User: How does this nanobody sit on its target, a MoaD/ThiS family protein from Kocuria?

Target: MTVHYFAAAKAARGVETEELDISDLGNGSPTTLADVLAHLGSAHTEGRASGKTLTEVFARCTFLVDGTSSRREDAVPSTGRLDIMPPFAGG

Starting design: QVKLEESGGGSVQAGGSLRLSCAASGHTYPPPWMGWFRQVPGKEREGVARIYADDDFTWYADSVRDRFTISQDNAKNTVYLQMNSLKLEDTAIYYCTLRVGYSGTGYKYKNVWGQGTQVTVSS

Predicted complex (target, then binder):
Amino acid sequence: MTVHYFAAAKAARGVETEELDISDLGNGSPTTLADVLAHLGSAHTEGRASGKTLTEVFARCTFLVDGTSSRREDAVPSTGRLDIMPPFAGG
Amino acid sequence: QVKLEESGGGSVQAGGSLRLSCAASGHTYPPPWMGWFRQVPGKEREGVARIYADDDFTWYADSVRDRFTISQDNAKNTVYLQMNSLKLEDTAIYYCTLRVGYSGTGYKYKNVWGQGTQVTVSS
């Protein structure tokens, strides 16, 4: 799947987009959004210019899977688009 | 070498409770998640519960929601599964599992499994 980082999430990750293979993240069960976020936060812990970790940014984000708002417990497809969107204004 | 030591399995009557424990050692970085799968002989393994490192978010299979509780200790080296209101269909081998990673840059990850512990629920 393709991951798109916006605003503070882009600053924390250091890239705007990346390709992610999610096939083993679910450990034999359907991969959830929580599995994806845990992997990204674990894999990208090195300091970025923002002073916040990617995991800290995720706590206040909205997540769109193929344009549909998704919750952490929802299954995600192996293909498609994930948008990681921090809050506007004051965020 | 990552090691998983499971305990707490056994036999219990329907409606009873059991608490599974899994002690993990040998990993350098905190796992992104730790959790439990179960397998009934002749069927595929199924996920039961997971706990995620970042905000202690928890996930449960629908079949166990509100009956099972996953938790971890302050050191995050041990994960527990409290199983209440046990049913006959909960009879299975329960596997502790976690995802092990390396550094925060240029990474390899493995999913590690325990040897399993038998849970038997009888009427």
């Amino acid at each position: 799947m393709t991951v798109h980082y916006f605003a503070a999430a882009k600053a924390a990750r250091g890239v705007e987009t990346e390709e992610l293979d999610i096939s083993d993240l679910g450990n034999g069960s359907p991969t959830t959004l929580a599995d994806v976020l845990a992997h990204l936060g674990s894999a990208h812990t090195e300091g970025r210019a923002s002073g916040k970790t990617l995991t800290e940014v995720f706590a206040r984000c909205t997540f769109l899977v193929d344009g549909t708002s998704s919750r952490r417990e929802d299954a995600v497809p192996s293909t498609g688009r994930l948008d990681i969107m921090p809050p506007f204004a004051g965020g | 070498q990552v090691k998983l030591e499971e305990s707490g399995g056994g036999s219990v009557q329907a409606g009873g409770s059991l608490r599974l424990s899994c002690a993990a050692s040998g990993h350098t970085y905190p796992p992104p998640w730790m959790g439990w799968f179960r397998q009934v002989p002749g069927k595929e393994r199924e996920g039961v519960a997971r706990i995620y490192a970042d905000d202690d978010f928890t996930w449960y299979a629908d079949s166990v929601r509100d009956r099972f509780t996953i938790s971890q200790d302050n050191a995050k080296n041990t994960v527990y599964l409290q199983m209440n209101s046990l049913k006959l269909e909960d009879t299975a081998i329960y596997y502790c599992t976690l995802r092990v990673g390396y550094s925060g840059t240029g990474y390899k990850y493995k999913n590690v499994w325990g040897q399993g512990t038998q849970v038997t629920v009888s009427s």

Expert: CDR1 and CDR2 cover the target helix carrying A34, D35 and A38, with binder R50 and Y52 both bonding to D35. Binder Y109, in CDR3, reaches target H39, S42 and A43, while framework and CDR residues surround N27 in a target loop. Numbering is sequential along each chain. All structures and binding effects here are computed, not measured.

User: With that as the baseline, do F57Y, T105P and N111D improve binding?

Expert: No, predicted binding declines sharply, and no reliable pose emerges. Binder N111 hydrogen-bonds to target N27 and the D24 backbone, so aspartate may be repelled there, though any of the substitutions could contribute.

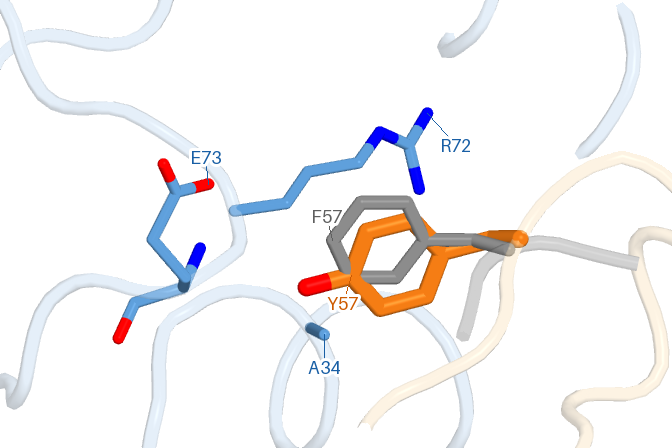
F57Y beside target A34, R72 and E73, with the old side chain gray, the new one orange and target residues blue. Throughout, dashed lines are the polar contacts of just the one model drawn; the text goes by what most predictions agree on, which may be fewer bonds.

User: Where does the Y52G, W59F, Y109D design land?

Expert: Far below the baseline in the predictions, with its placement uncertain. Both replaced tyrosines pack against and hydrogen-bond to the target helix, and glycine and aspartate probably cannot cover that surface.

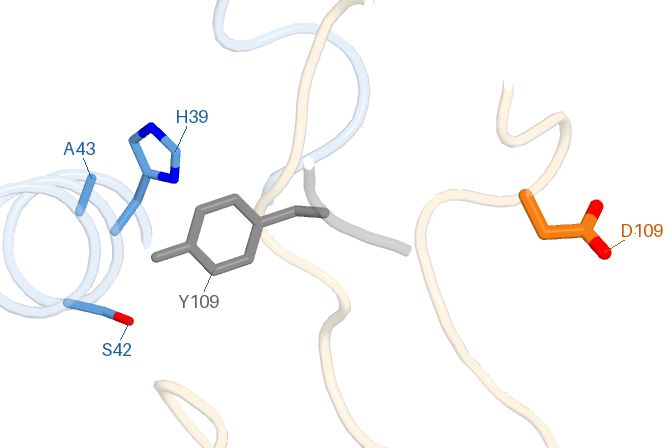
Y109D laid onto the earlier pose, near target H39, S42 and A43.

User: Do Y52R, R99N, G104R and Y109N reduce affinity?

Expert: Yes, predicted affinity falls steeply. The same tyrosines are removed, which may be the cause, but there is no dependable pose to inspect.

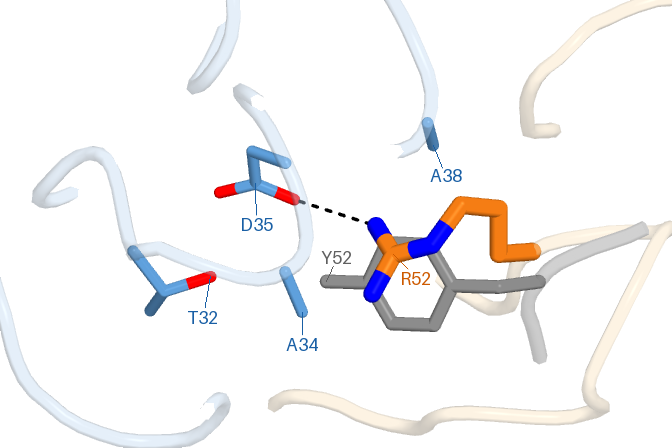
Y52R with target T32, A34, D35 and A38.

User: Does pairing P32I with R99N improve binding?

Expert: Yes, predicted binding improves, making this the baseline. In CDR1, I32 rests on target A38 and H39, where proline meets A38 and S42. In CDR3, N99 trades a salt bridge with target D24 for hydrogen bonds to N27 and the D24 and L25 backbone. The pose shifts, and binder W33 gains a bond to target D35. A short amide may suit this loop, though neither substitution is isolated.

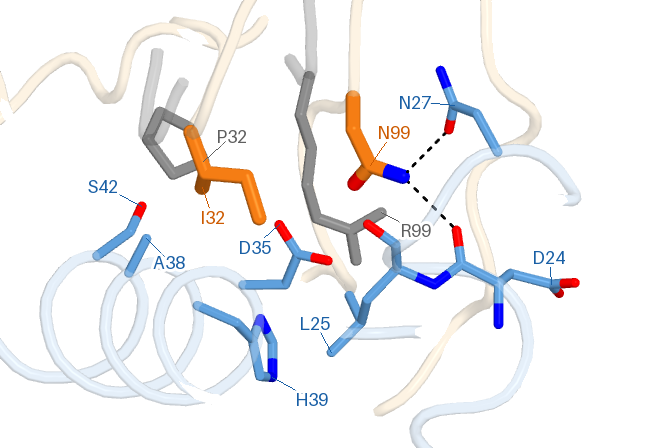
R99N and P32I among target D24, L25, N27, A38 and H39.

User: Where do I32L, R50I, Y52F and D55T leave the design?

Expert: Far below the baseline, as modelled, and without a trustworthy pose. CDR2 loses the groups that form salt bridges with target D35 and R72, along with the Y52 hydroxyl. Depriving D35 of partners is a plausible cause.

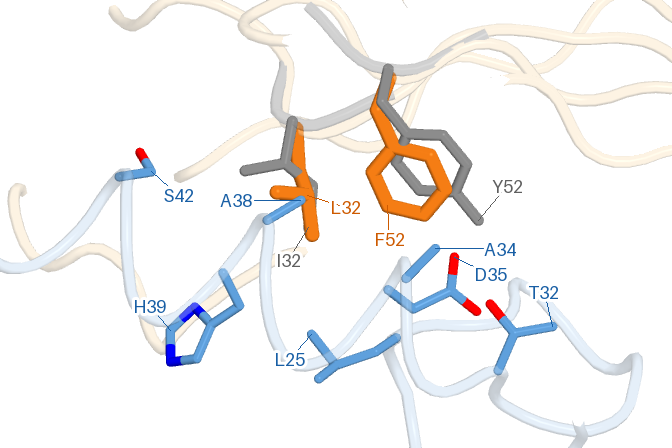
Y52F and I32L laid onto the earlier pose, near target T32, D35, A38 and H39.

User: Do G101L and Y107M weaken binding?

Expert: Yes, predicted affinity decreases. Both CDR3 positions start with little contact, whereas L101 lies against target S42 and A43, and M107 against target L20 and H44. These added contacts do not explain the decline.

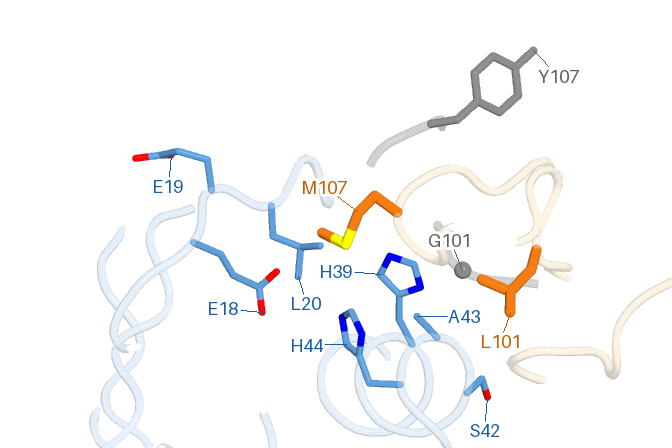
Y107M and G101L near target L20, S42, A43 and H44, with the old binder laid onto the new pose.

User: Is binding better with Y52W, L98H and Y102L?

Expert: No, it is predicted to be much worse, with no clear pose. Tryptophan may be too bulky where binder Y52 bonds to target T32 and D35, and Y102L removes a ring that rests on target H39.

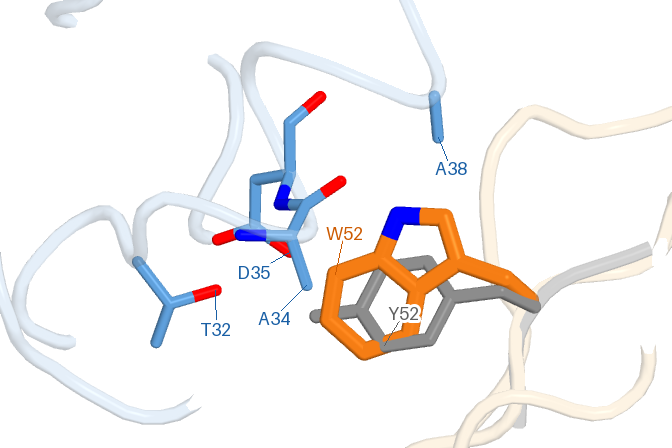
Y52W laid onto the earlier pose, beside target T32, A34, D35 and A38.

User: How does the D54L, D55M, Y107M design compare?

Expert: It is predicted to bind better and becomes the baseline. In CDR2, M55 exchanges a salt bridge with target R72 for packing on A34, L37 and A38, a nonpolar patch that plausibly suits methionine. Binder L54 still only grazes target T55, and M107 has no lasting contact, but their effects cannot be separated out.

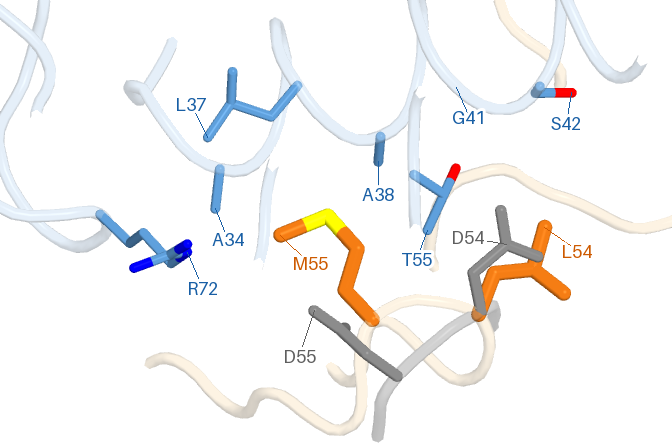
D55M and D54L with target A34, L37, A38, T55 and R72.

User: Do I32V, F57A, W59N and Y102K lower affinity?

Expert: Yes, computed affinity drops greatly. Binder V32 keeps its contacts, but A57 loses target A34, R72 and E73, N59 retains only packing on E73, and K102 leaves target D21, L25 and H39. Lost aromatic surface is a likely reason.

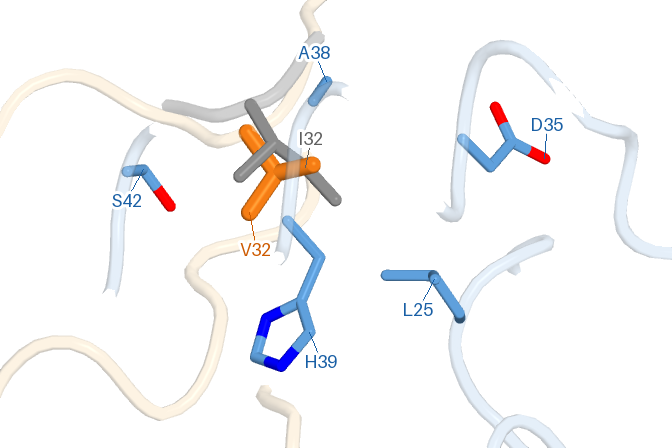
I32V near target L25, A38 and H39.

User: Do W59F, N99S and S103Y strengthen binding?

Expert: No, predicted binding is on a par, so the baseline stays. Binder F59 loses target T32 and a bond to the E73 backbone, and S99 loses the hydrogen bonds to the target loop. Binder Y103 newly engages target H39, S42 and A43, which may compensate.

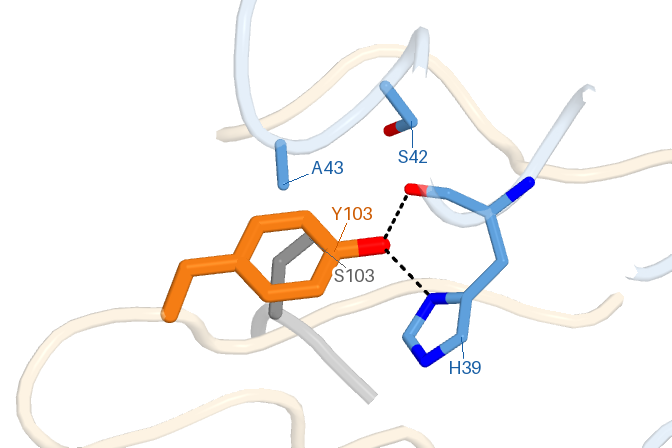
S103Y beside target H39, S42 and A43.

User: Where does the M55D, F57Y, Y102L, S103D design fall?

Expert: Its predicted binding is far below the baseline, and the pose moves. Binder D55 regains the salt bridge with target R72 but gives up the nonpolar patch. Y57 loses target E73, L102 disengages and D103 makes no stable contact. Reduced packing may outweigh the restored charge pair.

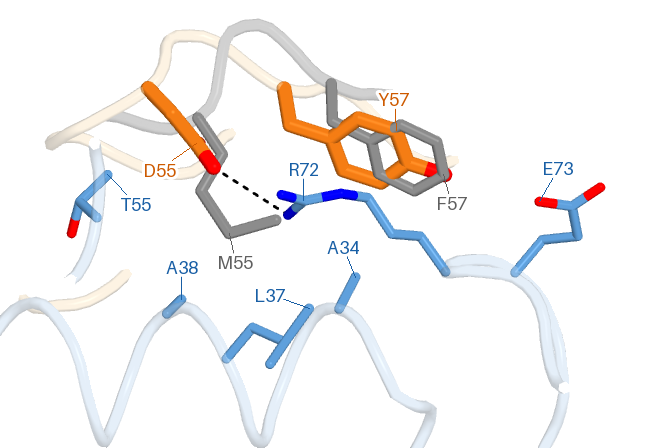
F57Y and M55D with target A34, L37, A38, R72 and E73.

User: Do R50K, Y52F and F57W reduce affinity?

Expert: Yes, a large decrease is predicted. Binder K50 keeps the salt bridge with target D35 but loses G26, while W57 swaps target E73 for L37. F52 packs as tyrosine does yet cannot hydrogen-bond to target T32 and D35, suggesting that packing alone is insufficient here.

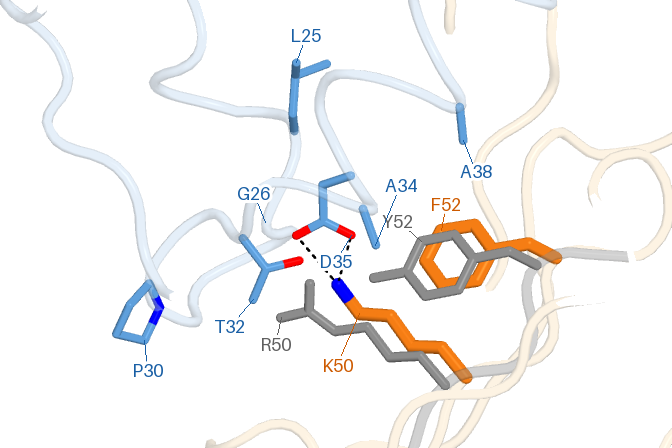
Y52F and R50K near target G26, T32 and D35.

User: Does binding improve with W59F, N99S and K110A?

Expert: No, modelled binding declines steeply. Binder F59 and S99 shed the same contacts as before, and position 110 has no stable contact either way. Since the related design with S103Y holds level, either that tyrosine offsets the losses or K110 matters indirectly.

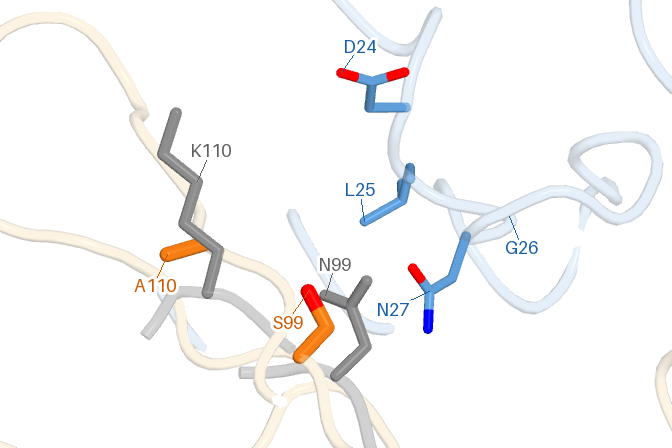
N99S and K110A with target D24, L25, G26 and N27.

User: Where do Y102V and N111T put the design?

Expert: Far below the baseline, by prediction. Binder T111 preserves the contacts with target N27, whereas V102 no longer reaches target D21, L25 or H39. Binder W33 and Y52 also lose contacts, so removing the ring may loosen the wider interface.

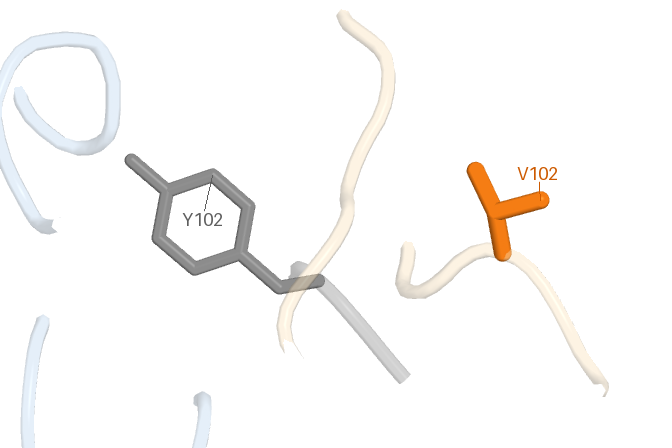
Y102V with the old binder laid onto the new pose and no target residue close enough to draw.

User: Do P30R, G101L, S103D and N111S cost affinity?

Expert: No, predicted affinity increases, and this becomes the baseline. Binder R30 gains a hydrogen bond to the target S42 backbone, and L101 covers S42 and A43, which glycine does not. D103 stays unengaged, and S111 touches target N27 without the former hydrogen bond. Binder M107 bonds to target H39 as Y102 releases it. A firmer hold on the helix end may help, though G101L also appears in a losing design.

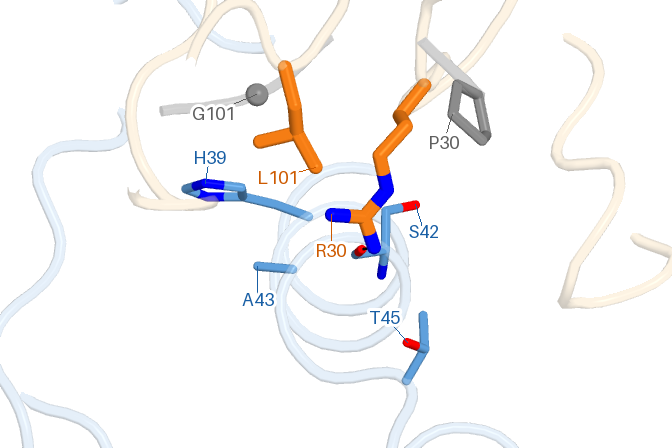
G101L and P30R near target H39, S42, A43 and T45, with the old binder laid onto the new pose.

User: Do R50M, L54Q, L101A and Y109G improve on that?

Expert: No, predicted binding is far weaker and the pose is unresolved. Methionine cannot form the salt bridge with target D35, and both leucines touching target S42 are gone. Glycine also removes the ring now lying across target D21, D24, L25 and H39. Any of these losses could matter.

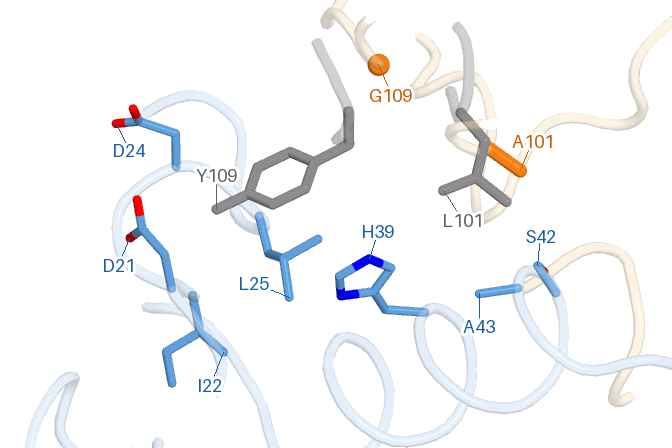
Y109G and L101A laid onto the earlier pose, near target D21, D24, L25, H39 and S42.

User: Where does the Y52F, T97L, L101M design land?

Expert: Far below the baseline in computed binding. Binder F52 loses its bonds to target T32 and D35, and L97 replaces a bond to target N27 with simple packing. M101 adds contact with target H39, apparently too little to repay those polar losses.

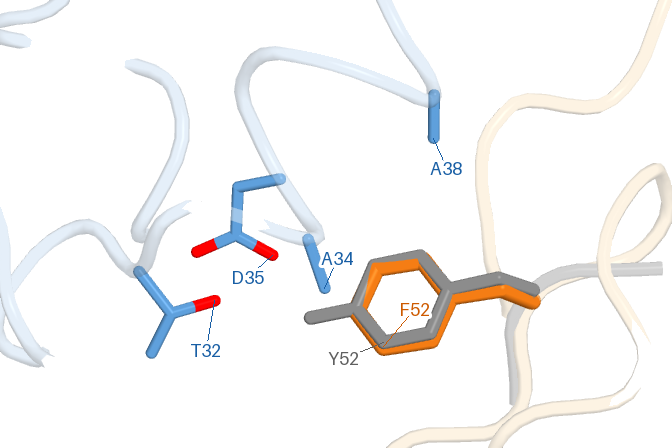
Y52F beside target T32, A34, D35 and A38.

User: Do Y52V, M55H, Y109K and S111T reduce affinity?

Expert: Yes, expected affinity falls sharply, with no credible pose. Losing both tyrosines and placing a more polar histidine at the target's nonpolar patch are possible reasons.

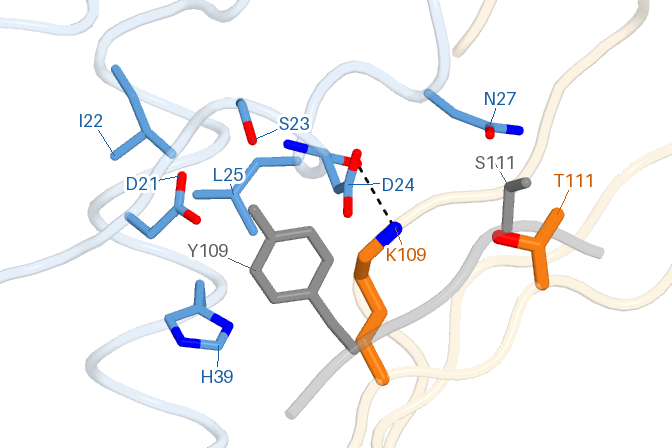
Y109K and S111T with target D21, D24, L25, N27 and H39.

User: Which design comes out best overall?

Expert: The one carrying P30R, P32I, D54L, D55M, R99N, G101L, S103D, Y107M and N111S. It is predicted to bind far better than the start, with a confidently modelled interface.

Final design: QVKLEESGGGSVQAGGSLRLSCAASGHTYRPIWMGWFRQVPGKEREGVARIYALMDFTWYADSVRDRFTISQDNAKNTVYLQMNSLKLEDTAIYYCTLNVLYDGTGMKYKSVWGQGTQVTVSS

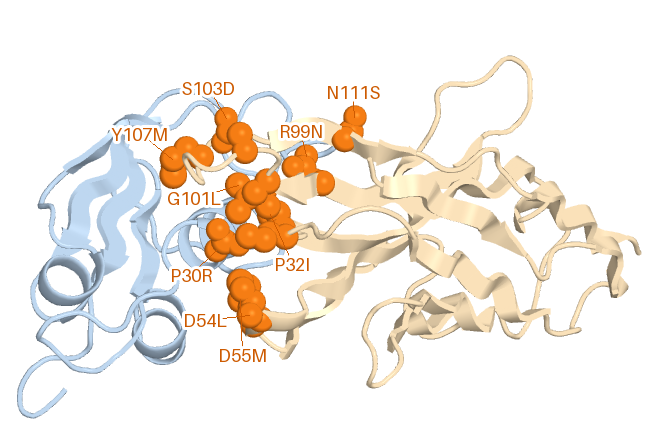
The final complex, with the target pale blue, the binder pale orange and side chains that differ from the start as orange spheres.

User: What does this target want from a binder?

Expert: The predictions favor polar partners for target D35, supplied by binder R50, Y52 and W33. Around them, nonpolar I32 and M55 and aromatic F57 and W59 cover the target helix and its neighbors. The target loop from D24 to N27 appears to suit compact hydrogen-bonding side chains, binder T97 and N99, with Y109 alongside and framework F37 and W113 against N27. Binder R30 and L101 hold the helix end at target S42.

The predictions disfavor designs that replace binder R50, Y52 or Y109, even with Y52F, or that shrink Y102, although its contacts fade in the final model. These substitutions all come in groups, so individual roles remain inferences. Extra packing is no guarantee, and it tends to be favored when the hydrogen bonds around target D35 and N27 largely survive.